# Substitutions in a nanobody against a PqqD family protein

The target is a PqqD family protein from a Desulfurococcaceae archaeon.

Target sequence: MSEEESLRGKIDSSVIEKYMNMRDTKPMRRGNFLGVERDKFYVAVSEEEVYELSPLAYYVWSLCDGEHSVRDIALDISNNANVPYHEVVEPLLIVLEQMQKAGLVEF

Starting nanobody (VHH), numbered sequentially along the chain: QVQLVESGGGLVQAGGSLRLSCTASGRTSEVDAYAWFRQAPGKEREFLATVDVSDGRTYYMDSVKGRFTISRDKGKNTVYLQMDSLKPEDTAVYYCTAEKYGILNVIYWGQGTQVTVSS

Here is the predicted structure of the unmutated complex.
């Protein structure tokens, strides 16, 4: 059974199509990590613009090292958080898209 | 993107007053809160006060409560910090910030304005 078939009926078909296009790409994080305060992680994209990341968003960002594929990241989260793989795909795509728009990652 | 420019800093004697201004430009309609911070030489940046855009609710740290007042002029996209009863320990660079909530929260920082309070 293909990966696409295993996701079918569990998540929206447009999300599956986007994921199949992105899953083998290897995003690279950008920005400067500033530190942690009260379970929030701070990354500057410039001297004037600082993003406040949740622990999970920071974990995703830290895995974007140019060597992990998007699929590798999804499997890592699924395994380490004990969350079904199909439940990871869409939130991961949303976060990565937002990070790309913010200048926090490059594909 | 939100750009912030502080002004109104300077030299003032203890017991005196200053009013800092912070002019916001860019995508300001999306800002959820404005705040003021300061950083004294050799110290970490210290949060002072915030104002929520949606309801105008304010919050102040104890060190400045009763002496400092944060306010806004919606028409000019300007945030103010009225500082009264100034003390030498208020000497610092003062920074204006804007925060936009979302999937990723973003904080925009101004360049800072120097306030020096002499004895």
């Amino acid at each position: 059974m293909s990966e696409e078939e295993s996701l079918r009926g569990k998540i929206d078909s447009s999300v599956i199509e986007k994921y199949m296009n992105m899953r083998d790409t290897k995003p690279m994080r950008r920005g400067n990590f500033l530190g942690v305060e009260r379970d929030k992680f701070y990354v500057a994209v410039s001297e004037e613009e600082v993003y406040e990341l949740s622990p999970l968003a920071y974990y995703v960002w830290s895995l974007c090292d140019g060597e992990h594929s998007v699929r590798d990241i999804a499997l890592d989260i699924s395994n380490n958080a004990n969350v079904p793989y199909h439940e990871v795909v869409e939130p991961l795509l949303i976060v990565l898209e937002q990070m790309q728009k913010a200048g926090l990652v490059e594909f | 993107q939100v750009q912030l420019v502080e002004s109104g800093g300077g030299l003032v004697q203890a017991g005196g007053s200053l009013r800092l201004s912070c002019t916001a430009s860019g995508r300001t309609s999306e800002v959820d809160a404005y705040a003021w911070f300061r950083q004294a030489p050799g110290k970490e940046r210290e949060f002072l006060a915030t104002v929520d855009v949606s309801d105008g609710r304010t919050y102040y740290m104890d060190s400045v409560k009763g002496r400092f007042t944060i306010s806004r002029d919606k028409g000019k996209n300007t945030v103010y910090l009225q500082m009264d009863s100034l003390k030498p320990e208020d000497t610092a660079v003062y920074y204006c910030t804007a925060e936009k909530y979302g999937i990723l929260n973003v904080i925009y920082w101004g360049q800072g304005t120097q306030v020096t309070v002499s004895s």

All structures and changes in binding described here are predictions, not measurements.

## p.Val106Glu

The first mutant places glutamate at binder position 106 in CDR3, where valine rests against target Glu49 and Tyr51. It is predicted to bind far worse than the starting design, which remains the current lead. No reliable binding arrangement emerges, so the new contacts are unknown. A negative charge beside target Glu49 is plausibly repelled, and the compact hydrophobic surface of valine is also lost.

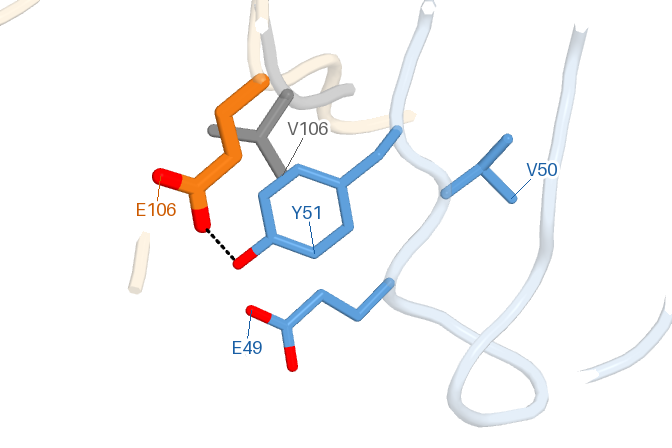
Binder p.Val106Glu beside target Glu49, Val50 and Tyr51, with the old side chain gray, the new one orange and target residues blue. Dashes in these pictures mark polar contacts in a single prediction; only those that persist from model to model count as bonds in the text.

## p.Asn105Phe

Binder Asn105, in CDR3, hydrogen-bonds to target Glu52, both backbone to backbone and through a further bond. With phenylalanine in its place, the nanobody is predicted to bind far worse. The model cannot place it with any certainty, perhaps because the ring offers none of asparagine's hydrogen bonding.

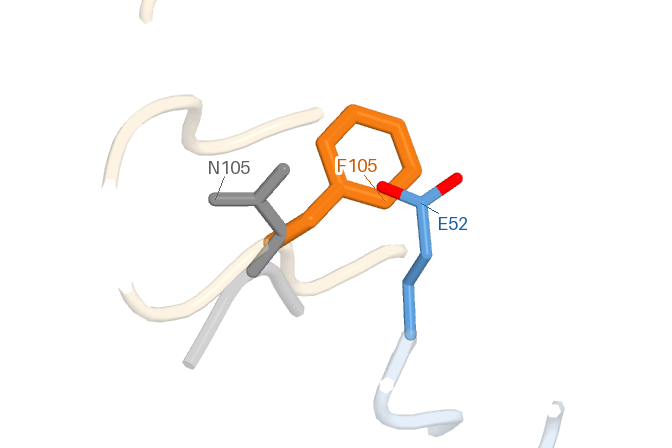
Binder p.Asn105Phe near target Glu52, overlaid on the earlier design's pose.

## p.Leu104Ile, p.Asn105Asp and p.Tyr108Ile

Three CDR3 residues change together. Binder Leu104, which contacts target Tyr51, Gln98 and Met99, becomes isoleucine; Asn105, bonded to target Glu52, becomes aspartate; and Tyr108, lying against target Glu49, becomes isoleucine. This mutant is predicted to bind far worse, and its contacts are unresolved. Aspartate may repel target Glu52, and either isoleucine may fit poorly, but their effects cannot be separated.

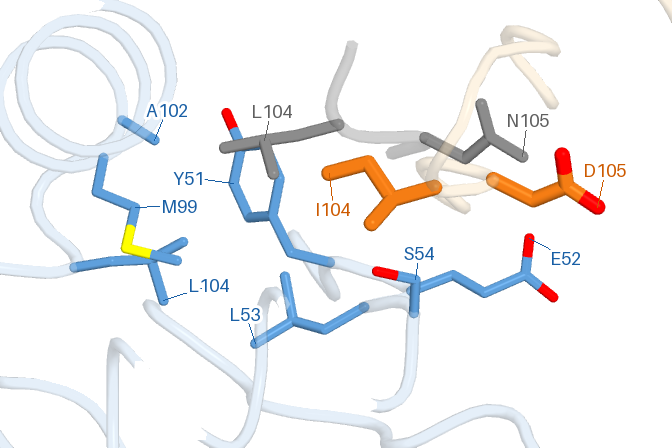
Binder p.Leu104Ile and p.Asn105Asp on the earlier design's pose, among target residues including Tyr51, Glu52 and Met99.

## p.Val106His

Histidine replaces binder Val106 beside target Glu49 and Tyr51. The prediction is for far worse binding, with no dependable pose. Because histidine carries no negative charge, repulsion cannot be the whole explanation at this position. A need for a small nonpolar side chain would account for both glutamate and histidine.

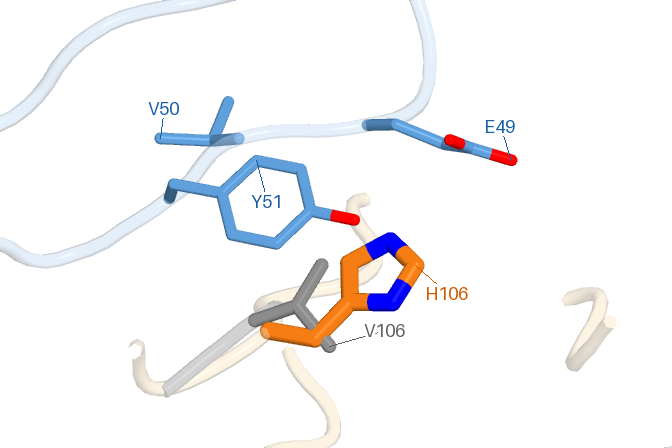
Binder p.Val106His with target Glu49, Val50 and Tyr51.

## p.Asn105Ile

This substitution exchanges binder Asn105, the hydrogen-bonding partner of target Glu52, for a hydrophobic residue of similar size. The mutant is predicted to bind far worse. Its position on the target is uncertain, but the result suggests that avoiding a bulky ring is not enough and that the polar amide matters.

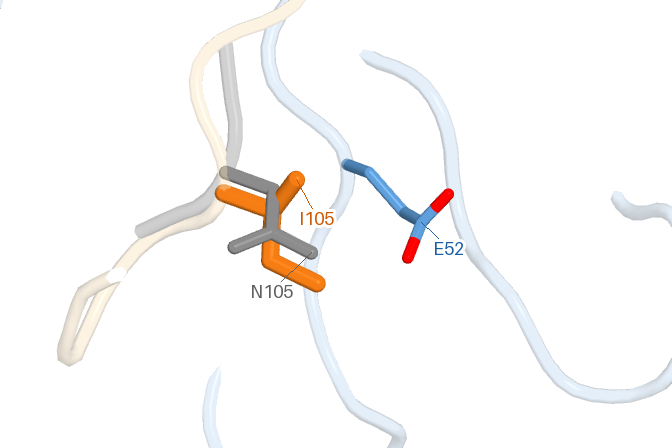
Binder p.Asn105Ile next to target Glu52.

## p.Asn105Gln

Glutamine keeps the amide of binder Asn105, which bonds to target Glu52, and extends it by one methylene group. Predicted binding is far worse, and no clear complex forms in the model. The position therefore seems to depend on geometry as well as polarity: a longer side chain may misplace the amide or favor a different backbone shape.

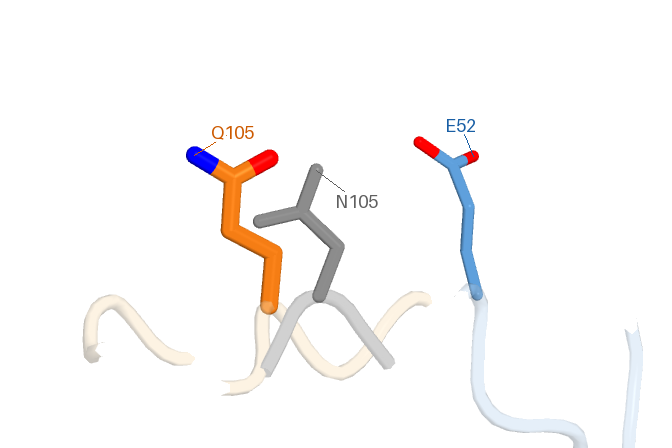
Binder p.Asn105Gln next to target Glu52.

## p.Asn105Lys, p.Ile107Pro and p.Tyr108Phe

Here lysine replaces binder Asn105 opposite target Glu52, and phenylalanine replaces Tyr108 against target Glu49. Proline replaces CDR3 Ile107, whose backbone hydrogen-bonds to that of target Val50. The combination is predicted to bind far worse and yields no trustworthy contacts. Proline lacks a backbone amide hydrogen and could disrupt pairing with the target strand, although the loss of Asn105 might be sufficient alone.

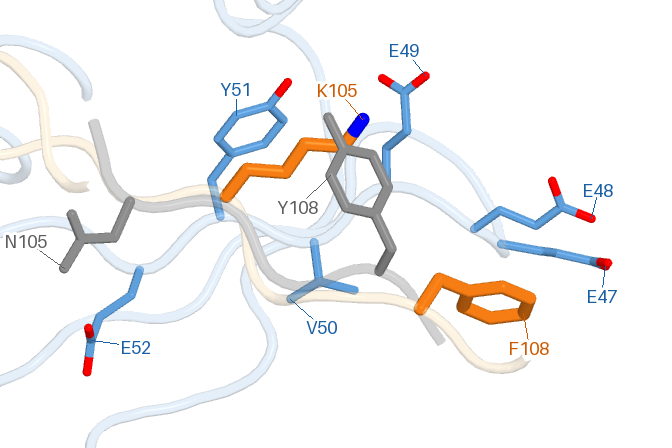
Binder p.Asn105Lys and p.Tyr108Phe along target Glu47 to Glu52.

## p.Ala33Ser

Binder Ala33 lies in CDR1 and has no persistent contact with the target. Changed to serine, it gives a mutant that is predicted to bind better and becomes the current lead. Ser33 has no lasting target contact either, so the contacts do not explain the gain. Its hydroxyl might help to organize the nanobody's own loops.

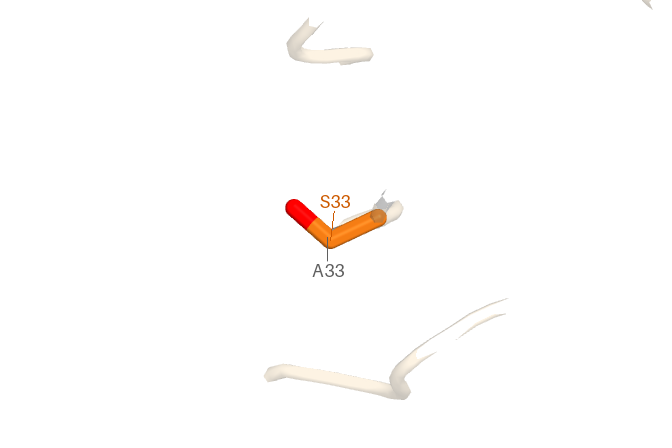
Binder p.Ala33Ser, with no target residue close enough to draw.

## p.Val106Tyr

In the current lead, which now carries Ser33, tyrosine replaces binder Val106 against target Glu49 and Tyr51. This mutant is predicted to bind far worse. No convincing pose is found; the ring is probably too large for the space valine occupies, consistent with the histidine result.

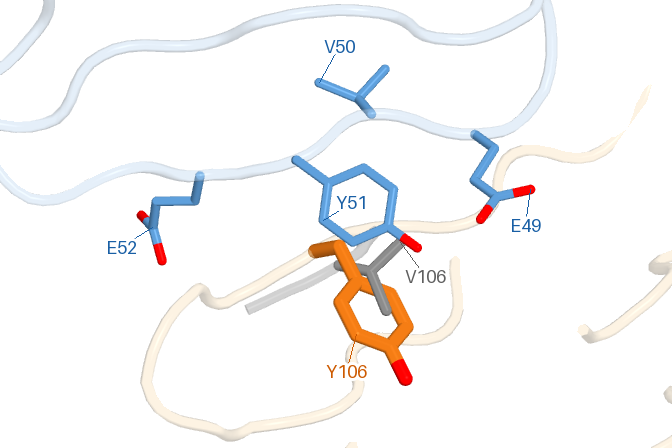
Binder p.Val106Tyr superimposed on the earlier design's pose, with target Glu49 to Glu52.

## p.Asn105Tyr, p.Val106Trp and p.Tyr108Lys

Tyrosine replaces binder Asn105 at target Glu52, tryptophan replaces Val106 at target Glu49 and Tyr51, and lysine replaces Tyr108 at target Glu49. Together they give far worse predicted binding and leave the interface undefined. Lysine could in principle complement target Glu49, but any benefit is probably overwhelmed by large rings at two positions already sensitive to single substitutions.

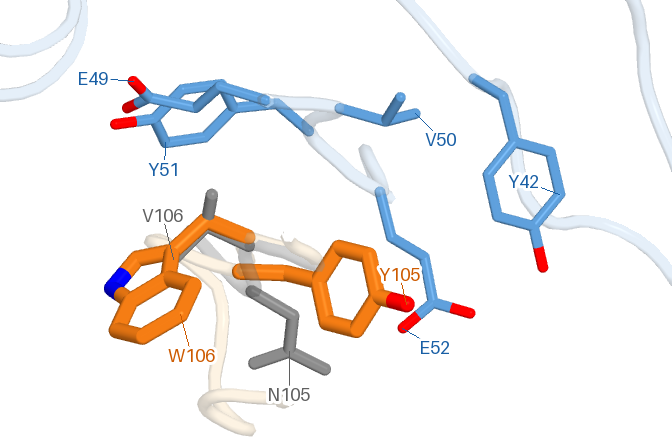
Binder p.Asn105Tyr and p.Val106Trp on the earlier design's pose, with target Tyr42 and Glu49 to Glu52.

## p.Ile103Thr

Binder Ile103, in CDR3, leans on Gln98 in a target helix. With the smaller, more polar threonine, the nanobody is predicted to bind worse than the current lead. Thr103 still touches target Gln98, but a hydrogen bond between binder Asn105 and target Glu52 disappears. The larger hydrophobic side chain may help to hold the neighboring loop residues in position.

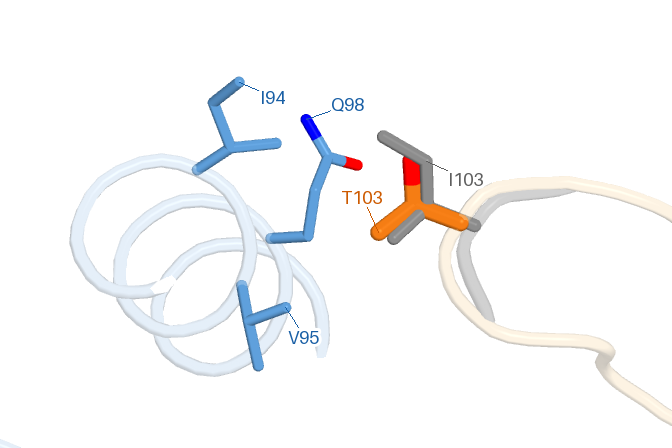
Binder p.Ile103Thr with target Ile94, Val95 and Gln98.

## p.Glu99Gln

Binder Glu99, in CDR3, holds its negative charge close to that of target Glu52, and glutamine is a neutral replacement of similar shape. The mutant is predicted to bind far worse. Gln99 makes no sustained contact with the target. Removing a repulsion would ordinarily be expected to help, so the contacts leave this result unexplained.

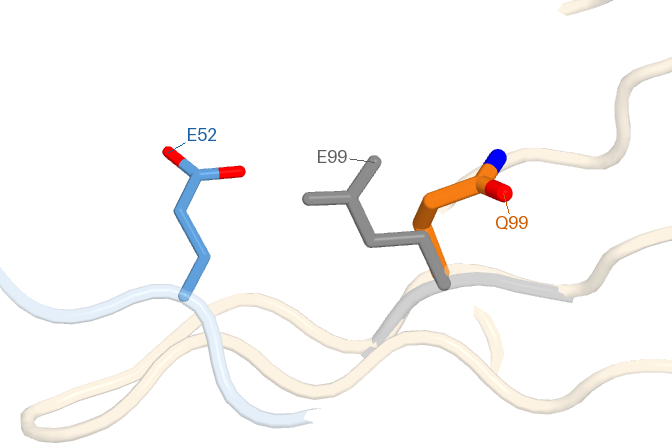
Binder p.Glu99Gln near target Glu52.

## p.Leu104Pro, p.Val106Tyr and p.Tyr108Phe

Proline takes the place of binder Leu104 against target Tyr51, Gln98 and Met99. Alongside it, tyrosine replaces Val106 at target Glu49 and Tyr51, and phenylalanine replaces Tyr108 at target Glu49. The resulting nanobody is predicted to bind far worse and cannot be reliably positioned. Since p.Val106Tyr has this effect alone, the mutant says little about the other two substitutions.

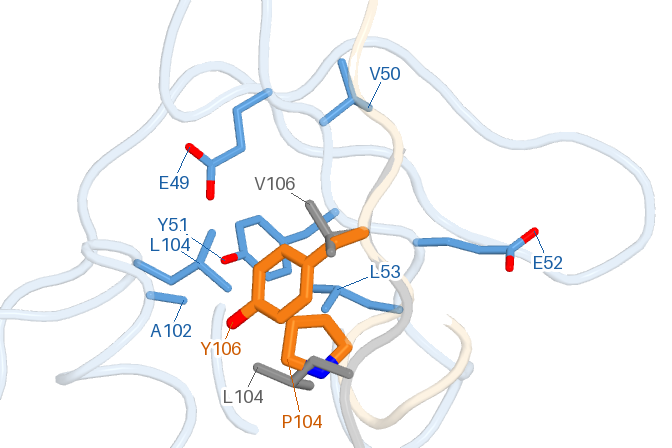
Binder p.Leu104Pro and p.Val106Tyr overlaid on the earlier design's pose, with target residues including Glu49, Tyr51 and Ala102.

## p.Glu99Lys

This substitution reverses the charge of binder Glu99, the acidic neighbor of target Glu52. The mutant is predicted to bind far better and becomes the current lead, carrying Ser33 and Lys99. The lysine forms a salt bridge with target Glu52, turning a like-charge pair into an attractive one. Given how poorly neutral glutamine fares, the gain probably comes from this new interaction more than from simply removing the acid.

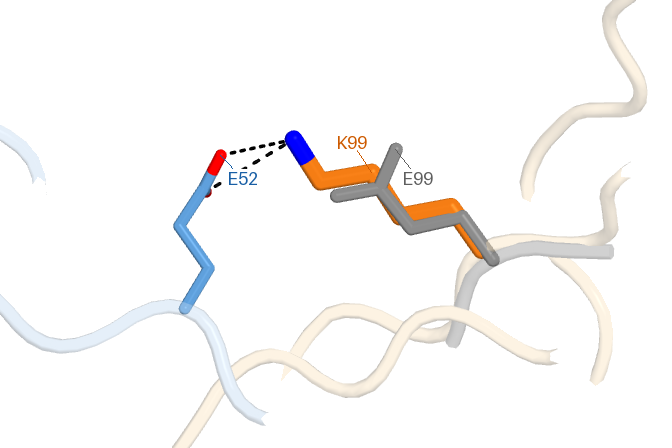
Binder p.Glu99Lys near target Glu52.

## p.Asp55Asn

Binder Asp55, a CDR2 residue with no stable target contact, is neutralized to asparagine. Predicted binding is essentially unchanged, and the current lead keeps aspartate. Asn55 likewise finds no regular partner on the target, suggesting that this charge matters little.

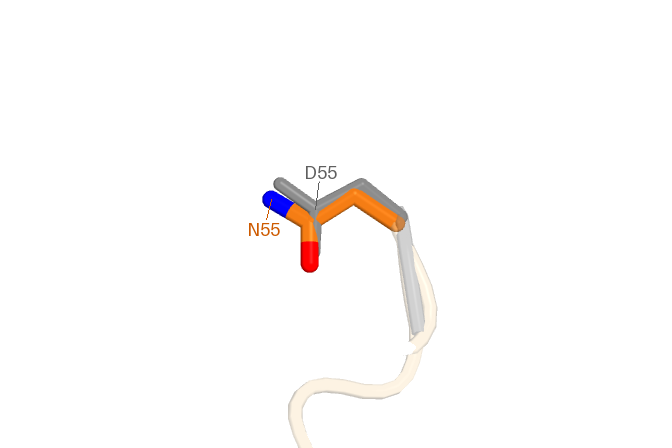
Binder p.Asp55Asn, with no target residue within drawing distance.

## p.Asp52Ile, p.Ser54Ala and p.Lys100Ile

Binder Asp52 and Ser54 in CDR2 become isoleucine and alanine, while Lys100 in CDR3 becomes isoleucine. None of the original residues consistently touches the target. The mutant is predicted to bind better, and all three substitutions pass into the current lead. The new residues also lack lasting target contacts, so the interface offers no direct explanation. An effect on loop shape is possible, but no single substitution can be credited.

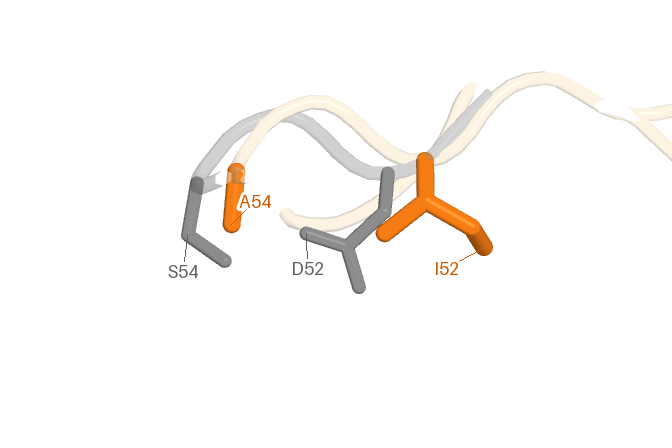
Binder p.Asp52Ile and p.Ser54Ala, with no target residue near enough to show.

## p.Ile52Arg, p.Lys99Glu and p.Ile103Pro

Arginine replaces binder Ile52, which has no regular target partner. Binder Lys99, salt-bridged to target Glu52, reverts to glutamate, and Ile103, against target Gln98, becomes proline. This mutant is predicted to bind far worse than the current lead.

Arg52 makes no persistent contact, Pro103 still touches target Gln98, and Glu99 again faces a like charge. Binder Tyr108 gains a hydrogen bond to target Glu49. However, hydrogen bonds from binder Asn105 to target Glu52 and from binder Gln111 to target Glu48 are lost, as is the contact of binder Ile107 with target Tyr42. The earlier single substitution at position 99 makes the reversal a likely contributor, though the other two may add to the loss.

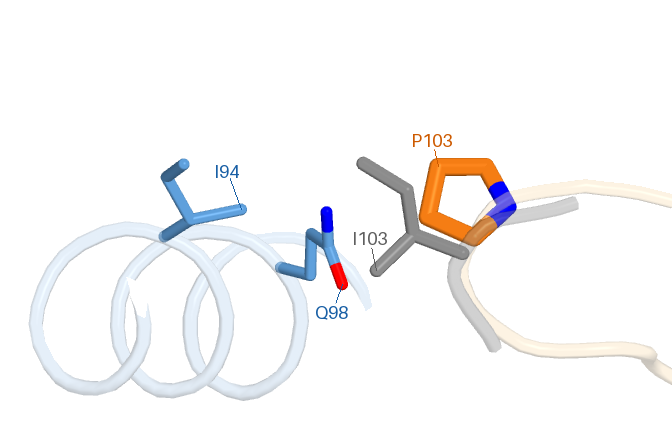
Binder p.Ile103Pro with target Ile94 and Gln98.

## The design carrying p.Ala33Ser, p.Asp52Ile, p.Ser54Ala, p.Glu99Lys and p.Lys100Ile

The best design overall combines these five substitutions. It is predicted to bind far better than the starting nanobody, and its interface is modelled with confidence.

Final sequence: QVQLVESGGGLVQAGGSLRLSCTASGRTSEVDSYAWFRQAPGKEREFLATVIVADGRTYYMDSVKGRFTISRDKGKNTVYLQMDSLKPEDTAVYYCTAKIYGILNVIYWGQGTQVTVSS

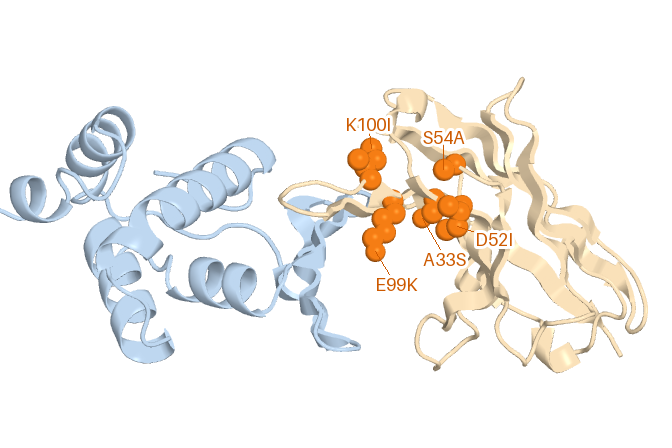
The whole final complex, with the target pale blue, the binder pale orange and side chains that differ from the start as orange spheres.

## What the predictions favor against this target

The predictions favor a CDR3 that runs alongside the acidic target segment from Glu48 to Glu52, most of which is strand. The backbones of binder Asn105, Ile107 and framework Trp109 pair with those of target Glu52, Val50 and Glu48, respectively. Binder Ile107 also rests on target Tyr42, Tyr108 on target Glu49 and Trp109 on target Val50, while framework Gln111 hydrogen-bonds to target Glu48.

The clearest side-chain preferences in the binder are a positively charged lysine at 99 and the short amide of asparagine at 105, both facing target Glu52, and a compact valine at 106 against target Glu49 and Tyr51. Isoleucine is preferred to threonine at 103, against target Gln98. Binder Leu104 supplies hydrophobic contact with target Tyr51, Gln98 and Met99, although positions 104, 107 and 108 change only in combinations and their individual needs remain uncertain. Away from direct contact, the predictions favor binder Ser33 and, as a group, Ile52, Ala54 and Ile100.

The same predictions argue against glutamate or glutamine at binder position 99, acidic or bulky residues at 106, and even conservative replacement of Asn105. Proline in the contacting part of CDR3 also warrants caution, although it appears only alongside other substitutions. The favored binder preserves the closely fitted segment along the target strand and meets target Glu52 with a positive charge from position 99.